The target was a glutaredoxin domain-containing protein from Phaeovulum sp.

Target sequence: MATTKIDIYTRPGCGYCVAAKRLLVQHNLPFKEYDLSIPEHADALHQRAPQARTVPQIFVGALHIGGFDNLNQKLSGRQDKPQ

Starting binder sequence: SNYLKALIAFLKGLAFLLFEVAKDNGDVKEEIDLDDGGKLEIDAKKKEKKLKLIYTKDDDKKSIKIIVEVTEDDDGNKKMNIDVDVDSDDDDDD

Backbone model:
């Protein structure tokens, strides 16, 4: 069974979650969103990243990218090109 | 085609992201089966400042292989090389 390429775990009303999703769209990175108000999604996040305490949390396959600050730091160089 | 352009844009963005992840967090070696039926192989090496990303998809009408390579020089400038190999009856019609 094919897995998703990018997973983002979010909560309703989370401003950084909105910003992270927008950043992914800007960089042509489609994603699946997992709302943590659904218990199965919260359980999955806990298994994948037991130490994560904040949202959003972003993964590429099995690789844990981190939260918004981590994603933004890694992608910011790409957006800084003049012209 | 629009599909191929979107796929290339995705692979470029992903390669850039994973290169930065490896630079910060260490080597990345993964194989991912994609929802479109393709397969993605990722090999990023922090010490060598290199990432190689190989996308393959083979179905009855089309064979696609895309290799994206990212390197960084001592000044921090990134170079991205992309090799696209598409074997399809549709591409031969033009």
């Amino acid at each position: 069974m094919a897995t998703t390429k990018i997973d983002i775990y979010t909560r309703p009303g989370c401003g950084y979650c909105v910003a992270a999703k927008r950043l992914l769209v800007q960089h042509n990175l489609p994603f699946k969103e997992y709302d943590l108000s659904i218990p199965e999604h919260a359980d999955a996040l806990h298994q994948r990243a037991p130490q994560a305490r904040t949202v959003p949390q972003i993964f590429v396959g099995a690789l844990h990218i981190g939260g918004f600050d981590n994603l933004n730091q890694k992608l910011s160089g790409r957006q800084d090109k003049p012209q | 085609s629009n599909y191929l352009k979107a796929l290339i844009a995705f692979l470029k963005g992903l390669a850039f992201l994973l290169f930065e992840v490896a630079k910060d967090n260490g080597d990345v070696k993964e194989e991912i089966d994609l929802d479109d039926g393709g397969k993605l192989e990722i090999d990023a090496k922090k010490k060598e400042k290199k990432l190689k990303l190989i996308y393959t998809k083979d179905d009855d009408k089309k064979s696609i292989k895309i290799i994206v390579e990212v390197t960084e020089d001592d000044d921090g400038n990134k170079k991205m090389n992309i090799d696209v190999d598409v074997d399809s009856d549709d591409d031969d019609d033009d």

All structures and binding effects described here were predicted by a computer model, not measured.

The first mutant carried A6K, in the binder's first helix, where Ala6 had no lasting contact with the target. Predicted binding was unchanged. The lysine reached the target's Met1, but touching the end of the chain apparently added little, and the starting design remained the current lead.

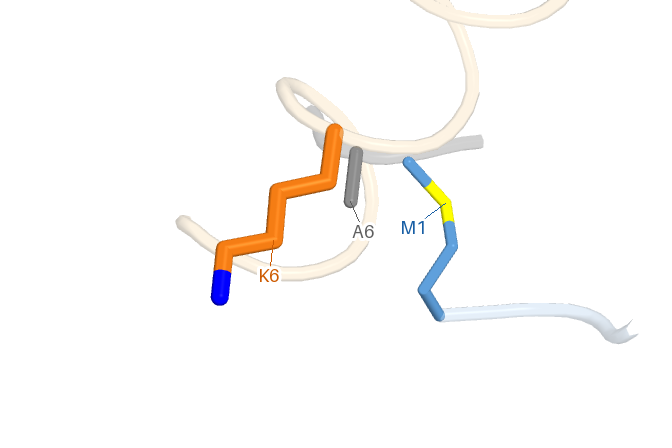
A6K near the target's Met1, with the old side chain in gray, the new one in orange and target residues in blue. Only one of the repeated predictions is pictured each time, with dashes for its possible hydrogen bonds; the text follows the consensus of the predictions, so the two can differ.

Next came E30M, on the binder's first strand, where Glu30 only grazed the target's Ala62. The modelled interface improved. Met30 lay against the target's Val60 and Leu63, while the binder's Val21 lost its contact with Leu63. A flexible, nonpolar side chain probably suited these hydrophobic residues better than a carboxylate did. This mutant became the current lead, and E30M was carried forward.

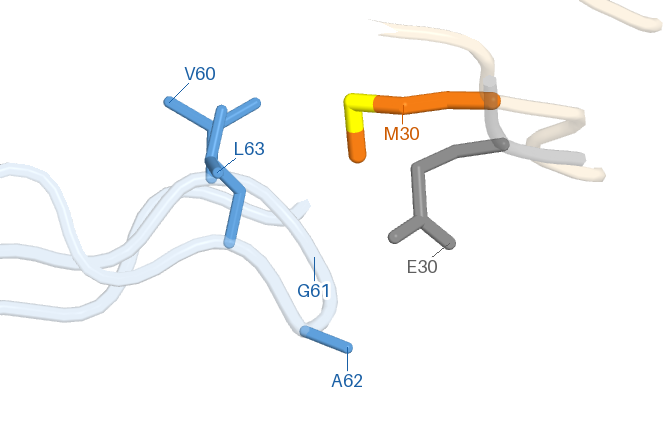
E30M with the target's Val60, Gly61, Ala62 and Leu63.

K79Q removed a positive charge from the binder's fifth strand, where Lys79 did not consistently touch the target. The mutant was about as likely to bind, by the model, as the current lead. Gln79 stayed clear of the target too, and the change was left behind.

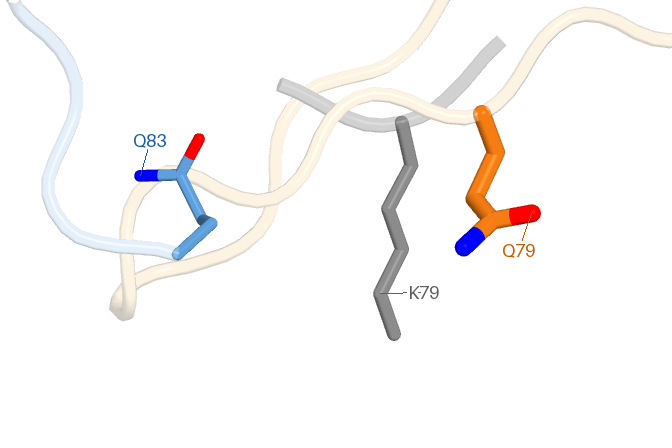
K79Q and the target's Gln83.

V28W put a large aromatic ring on the first strand, where the binder's Val28 rested against the target's Leu63. This was computed to be strongly unfavorable. Tryptophan still touched Leu63, so the contacts alone did not explain the loss. The ring may have been too bulky for a space that suited valine.

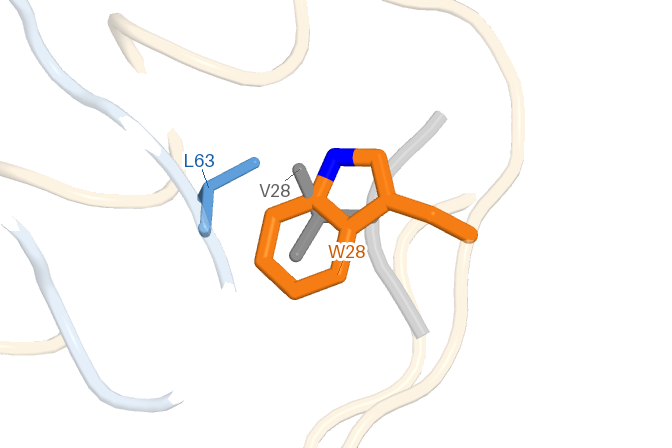
V28W beside the target's Leu63.

In the first helix, V21T replaced a valine that leaned on the target's Lys74. Predicted binding stayed about the same. Thr21 kept that contact and added the target's Ile65. Threonine has nearly the shape of valine, which may be why its hydroxyl was tolerated. The current lead kept valine.

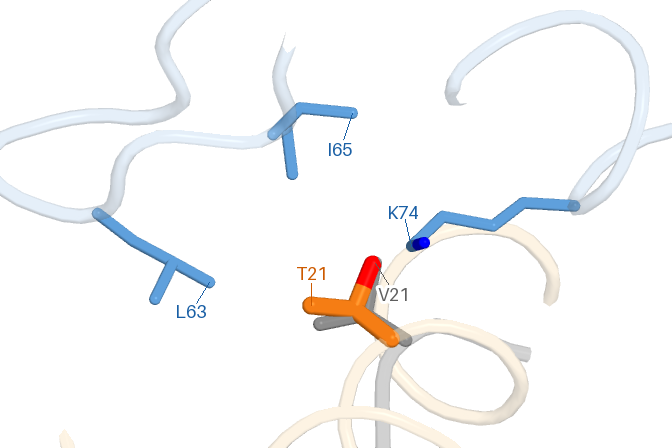
V21T with the target's Leu63, Ile65 and Lys74.

One helical turn earlier, L17M altered a leucine that nestled against Leu71, Lys74 and Leu75 of the target's helix. The mutant was predicted to bind much more weakly. Met17 kept Leu75 and reached the target's Leu29, but lost Leu71 and Lys74. Both side chains are hydrophobic, so the branched shape of leucine was probably what fitted this site.

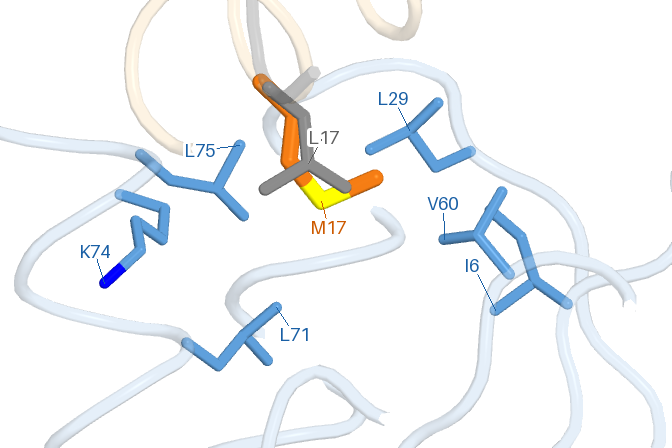
L17M among the target's Ile6, Leu29, Val60, Leu71, Lys74 and Leu75.

N77G removed the side chain of the binder's Asn77, a fifth-strand residue with no regular partner on the target. The modelled interface neither improved nor deteriorated. Glycine found no partner either, and the change was not kept.

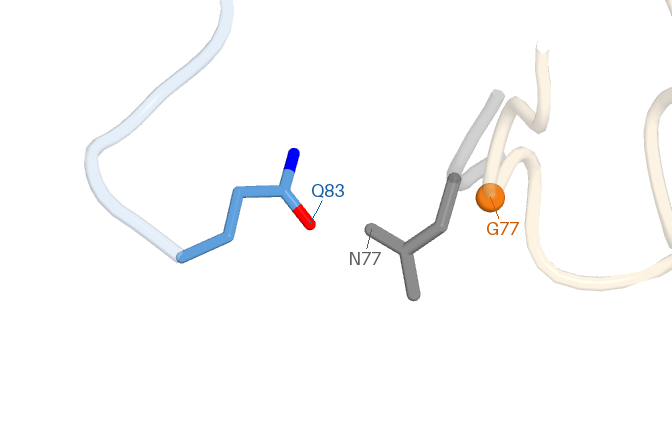
N77G and the target's Gln83.

On the same strand, K79F swapped the binder's Lys79, which stood apart from the target, for an aromatic residue. The change was computed to be neutral and was set aside. Phe79 formed no persistent contact. Charged, polar and aromatic residues had now fared alike here, as expected for a position outside the interface.

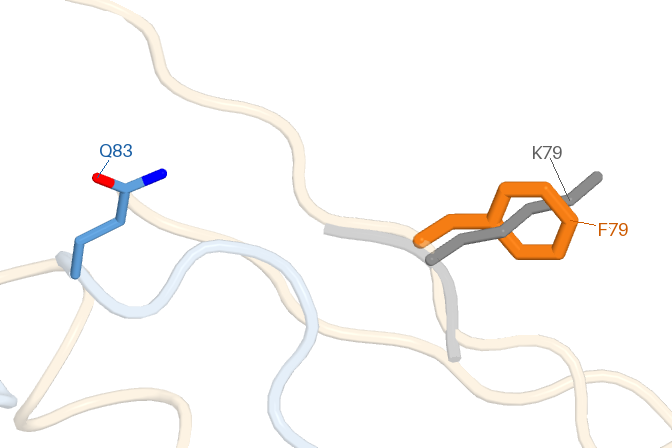
K79F and the target's Gln83.

K12I replaced a lysine of the first helix that just brushed the target's Arg78. Predicted binding was reduced. Ile12 was equally marginal against Arg78, and elsewhere the binder gained a backbone hydrogen bond from Asp33 and a salt bridge from Asp35, both to the target's Lys5. Those gains did not account for the decline. Possibly a beta-branched, nonpolar residue suited this helical position less well than lysine.

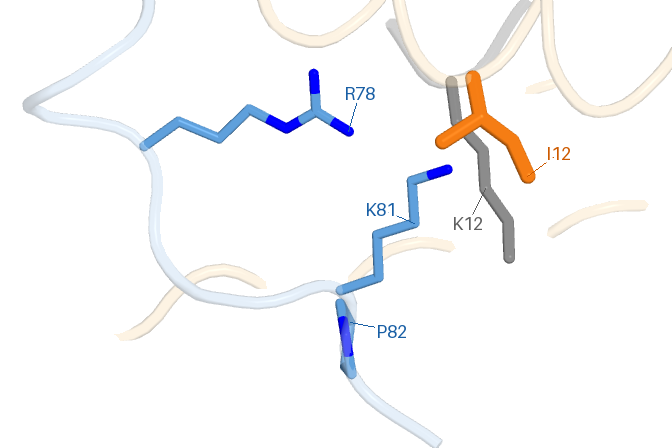
K12I with the target's Arg78, Lys81 and Pro82.

E20F changed the binder's Glu20, which lay alongside the target's Lys74, to phenylalanine. The modelled interface deteriorated sharply. Phe20 touched both Lys74 and the target's Gly77, but the binder's Phe16, a turn away, lost the target's Leu75. The ring may have disturbed its neighbor's fit, and it offered no polar group to the lysine.

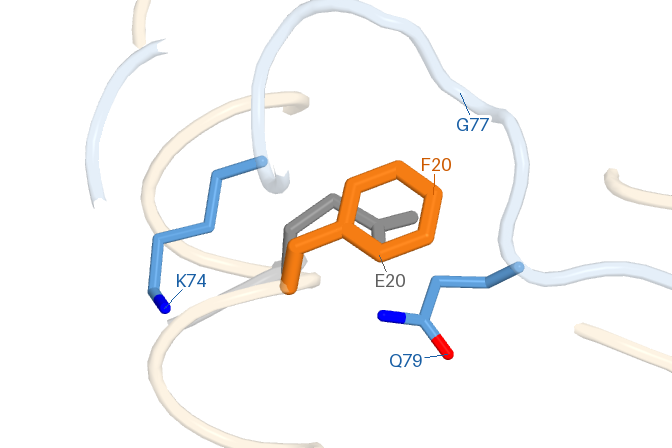
E20F with the target's Lys74, Gly77 and Gln79.

Further along the helix, D24M replaced the binder's Asp24, which formed a salt bridge with the target's Lys74. The mutant was far less likely to bind, by the model, which could not place it reliably on the target. Its contacts were therefore unknown. Methionine cannot pair with a positive charge, so the salt bridge probably helped hold the helix in position.

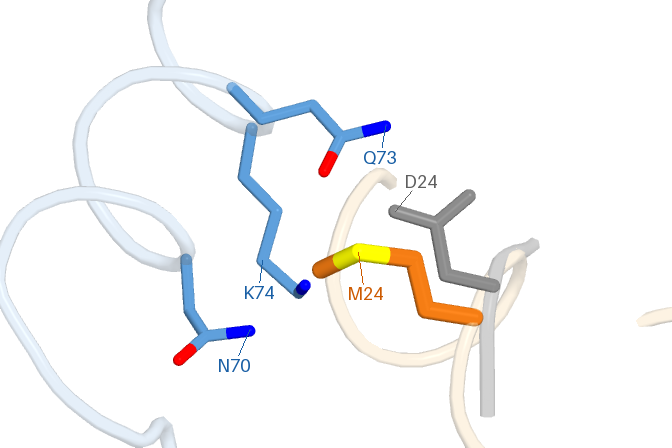
D24M, laid onto the earlier design's pose, with the target's Asn70, Gln73 and Lys74.

M30Q revisited the first strand, where the binder's Met30 covered the target's Val60 and Leu63. The mutant was predicted to bind more weakly. Gln30 traded those contacts for hydrogen bonds to the backbone of the target's Val60 and Ala62. Glutamate and glutamine, both roughly the length of methionine, had each done worse than it, suggesting that nonpolar contact was worth more here than polar bonding.

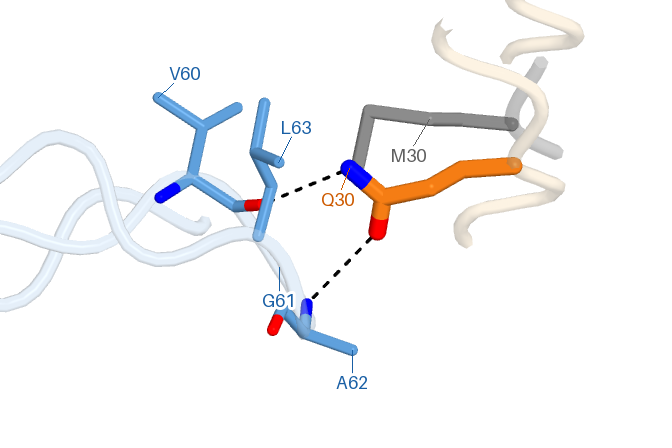
M30Q with the target's Val60, Gly61, Ala62 and Leu63.

E20Q took the charge off the binder's Glu20, next to the target's Lys74. Predicted binding was essentially unchanged, and the current lead kept glutamate. Gln20 preserved the contact with Lys74. Taken with the phenylalanine result, this suggested that the position needed a slender, polar side chain more than a negative charge.

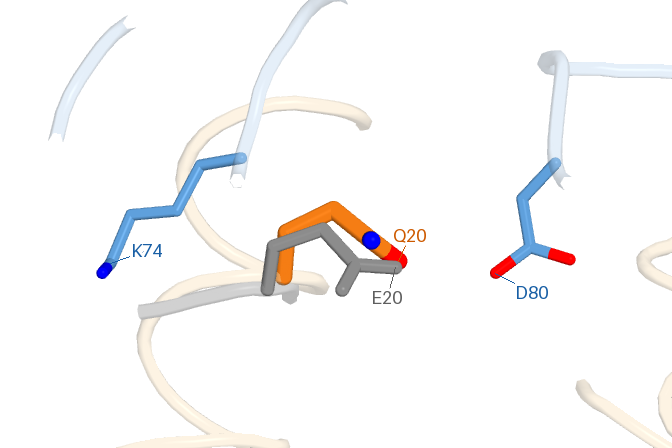
E20Q with the target's Lys74 and Asp80.

F16D put an acidic residue into the first helix in place of Phe16, whose ring lay against the target's Leu75 and Arg78. The change was computed to be unfavorable. Asp16 held neither contact and formed no salt bridge with the arginine. It was probably too short and too polar to replace the ring.

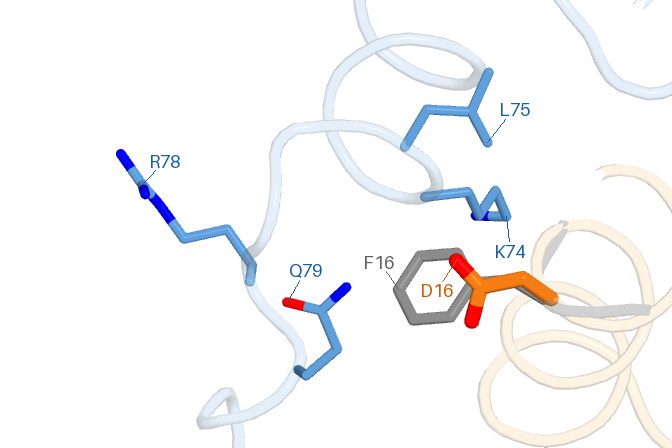
F16D with the target's Lys74, Leu75, Arg78 and Gln79.

F16L exchanged the same ring, with its contacts to the target's Leu75 and Arg78, for a smaller hydrophobic side chain. Here the modelled interface deteriorated. Like aspartate, leucine failed to stay in touch with the target. Hydrophobicity alone seemed insufficient, and the reach and flat face of phenylalanine probably mattered.

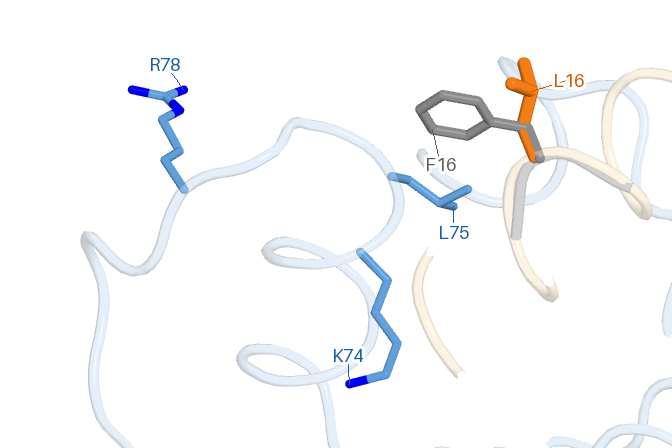
F16L with the target's Lys74, Leu75 and Arg78.

L18F enlarged the binder's Leu18, a helix residue seated against the target's Val60. Predicted binding was greatly reduced. The model found no dependable arrangement for the complex, leaving no new contacts to interpret. The space next to Val60 may have been too tight for a rigid ring.

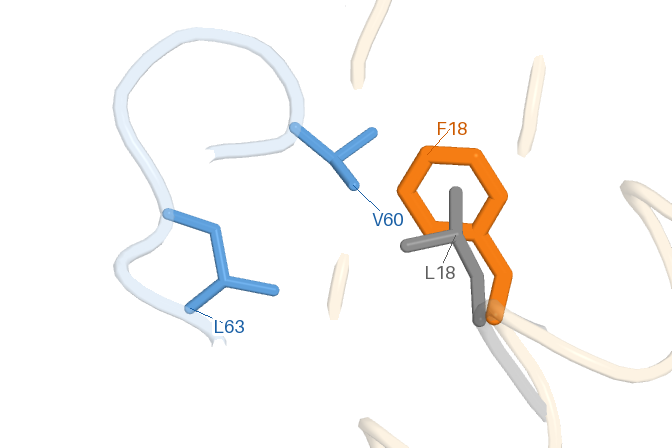
L18F with the target's Val60 and Leu63.

L17Y placed tyrosine where the binder's Leu17 met the target's Leu71, Lys74 and Leu75. By the model, this mutant was much less likely to bind, and its position on the target was uncertain. Since methionine had also done poorly, the site seemed selective for shape, with little tolerance for either an unbranched chain or a large ring bearing a hydroxyl.

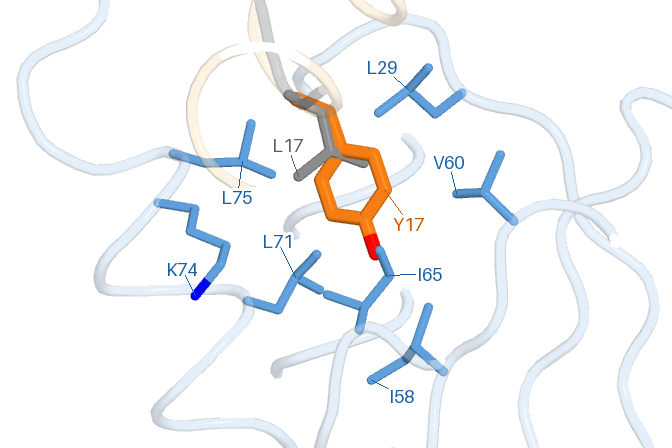
L17Y, laid onto the earlier design's pose, with the target's Leu29, Ile58, Val60, Ile65, Leu71, Lys74 and Leu75.

I32L moved a side-chain branch on the first strand, where the binder's Ile32 rested on the target's Lys5. The mutant was predicted to bind more tightly and became the current lead. Leu32 kept the contact, and the binder's Asp33 gained a backbone hydrogen bond to Lys5. Leucine may have let the strand settle closer to the target. However, that bond had also appeared with K12I, so it was probably not the whole explanation.

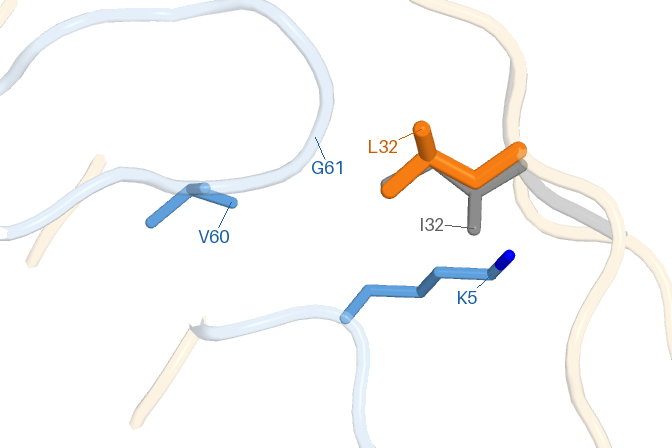
I32L with the target's Lys5, Val60 and Gly61.

That mutant, carrying E30M and I32L, was the best design overall. Its modelled interface was a confident prediction and much improved over the start.

Final binder sequence: SNYLKALIAFLKGLAFLLFEVAKDNGDVKMELDLDDGGKLEIDAKKKEKKLKLIYTKDDDKKSIKIIVEVTEDDDGNKKMNIDVDVDSDDDDDD

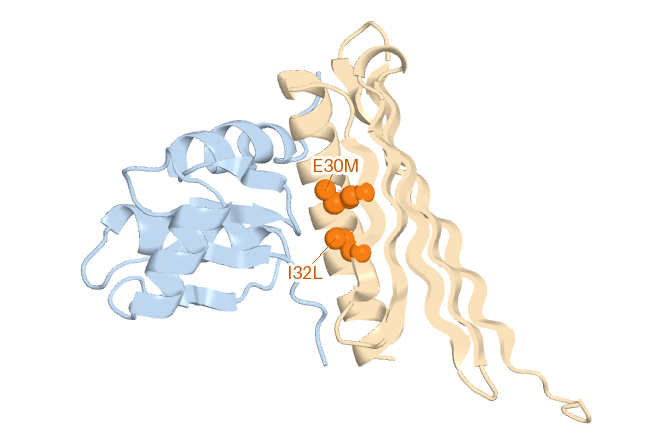
The final complex, with the target in pale blue, the binder in pale orange and side chains that differ from the start as orange spheres.

Taken together, the predictions favored a binder helix with closely fitted hydrophobic side chains: leucine at 17 against the target's Leu71, Lys74 and Leu75, leucine at 18 against Val60, and phenylalanine at 16 against Leu75, Gly77 and Arg78. Around the target's Lys74, they favored aspartate at binder position 24 for the salt bridge, glutamate or glutamine at 20, and valine or threonine at 21. The binder's Ala9, Phe10 and Leu14 also met the target, around Asn28, Leu29, Pro30 and Val60, but were never varied.

On the binder's first strand, the model preferred compact valine at 28 and nonpolar methionine at 30, both against the target's Leu63, and leucine at 32 against Lys5. The changes at 6, 77 and 79 made little difference. What the predictions argued against was aromatic bulk at 17, 18, 20 or 28, methionine at 17 or 24, a smaller residue at 16, isoleucine at 12, and a polar side chain at 30.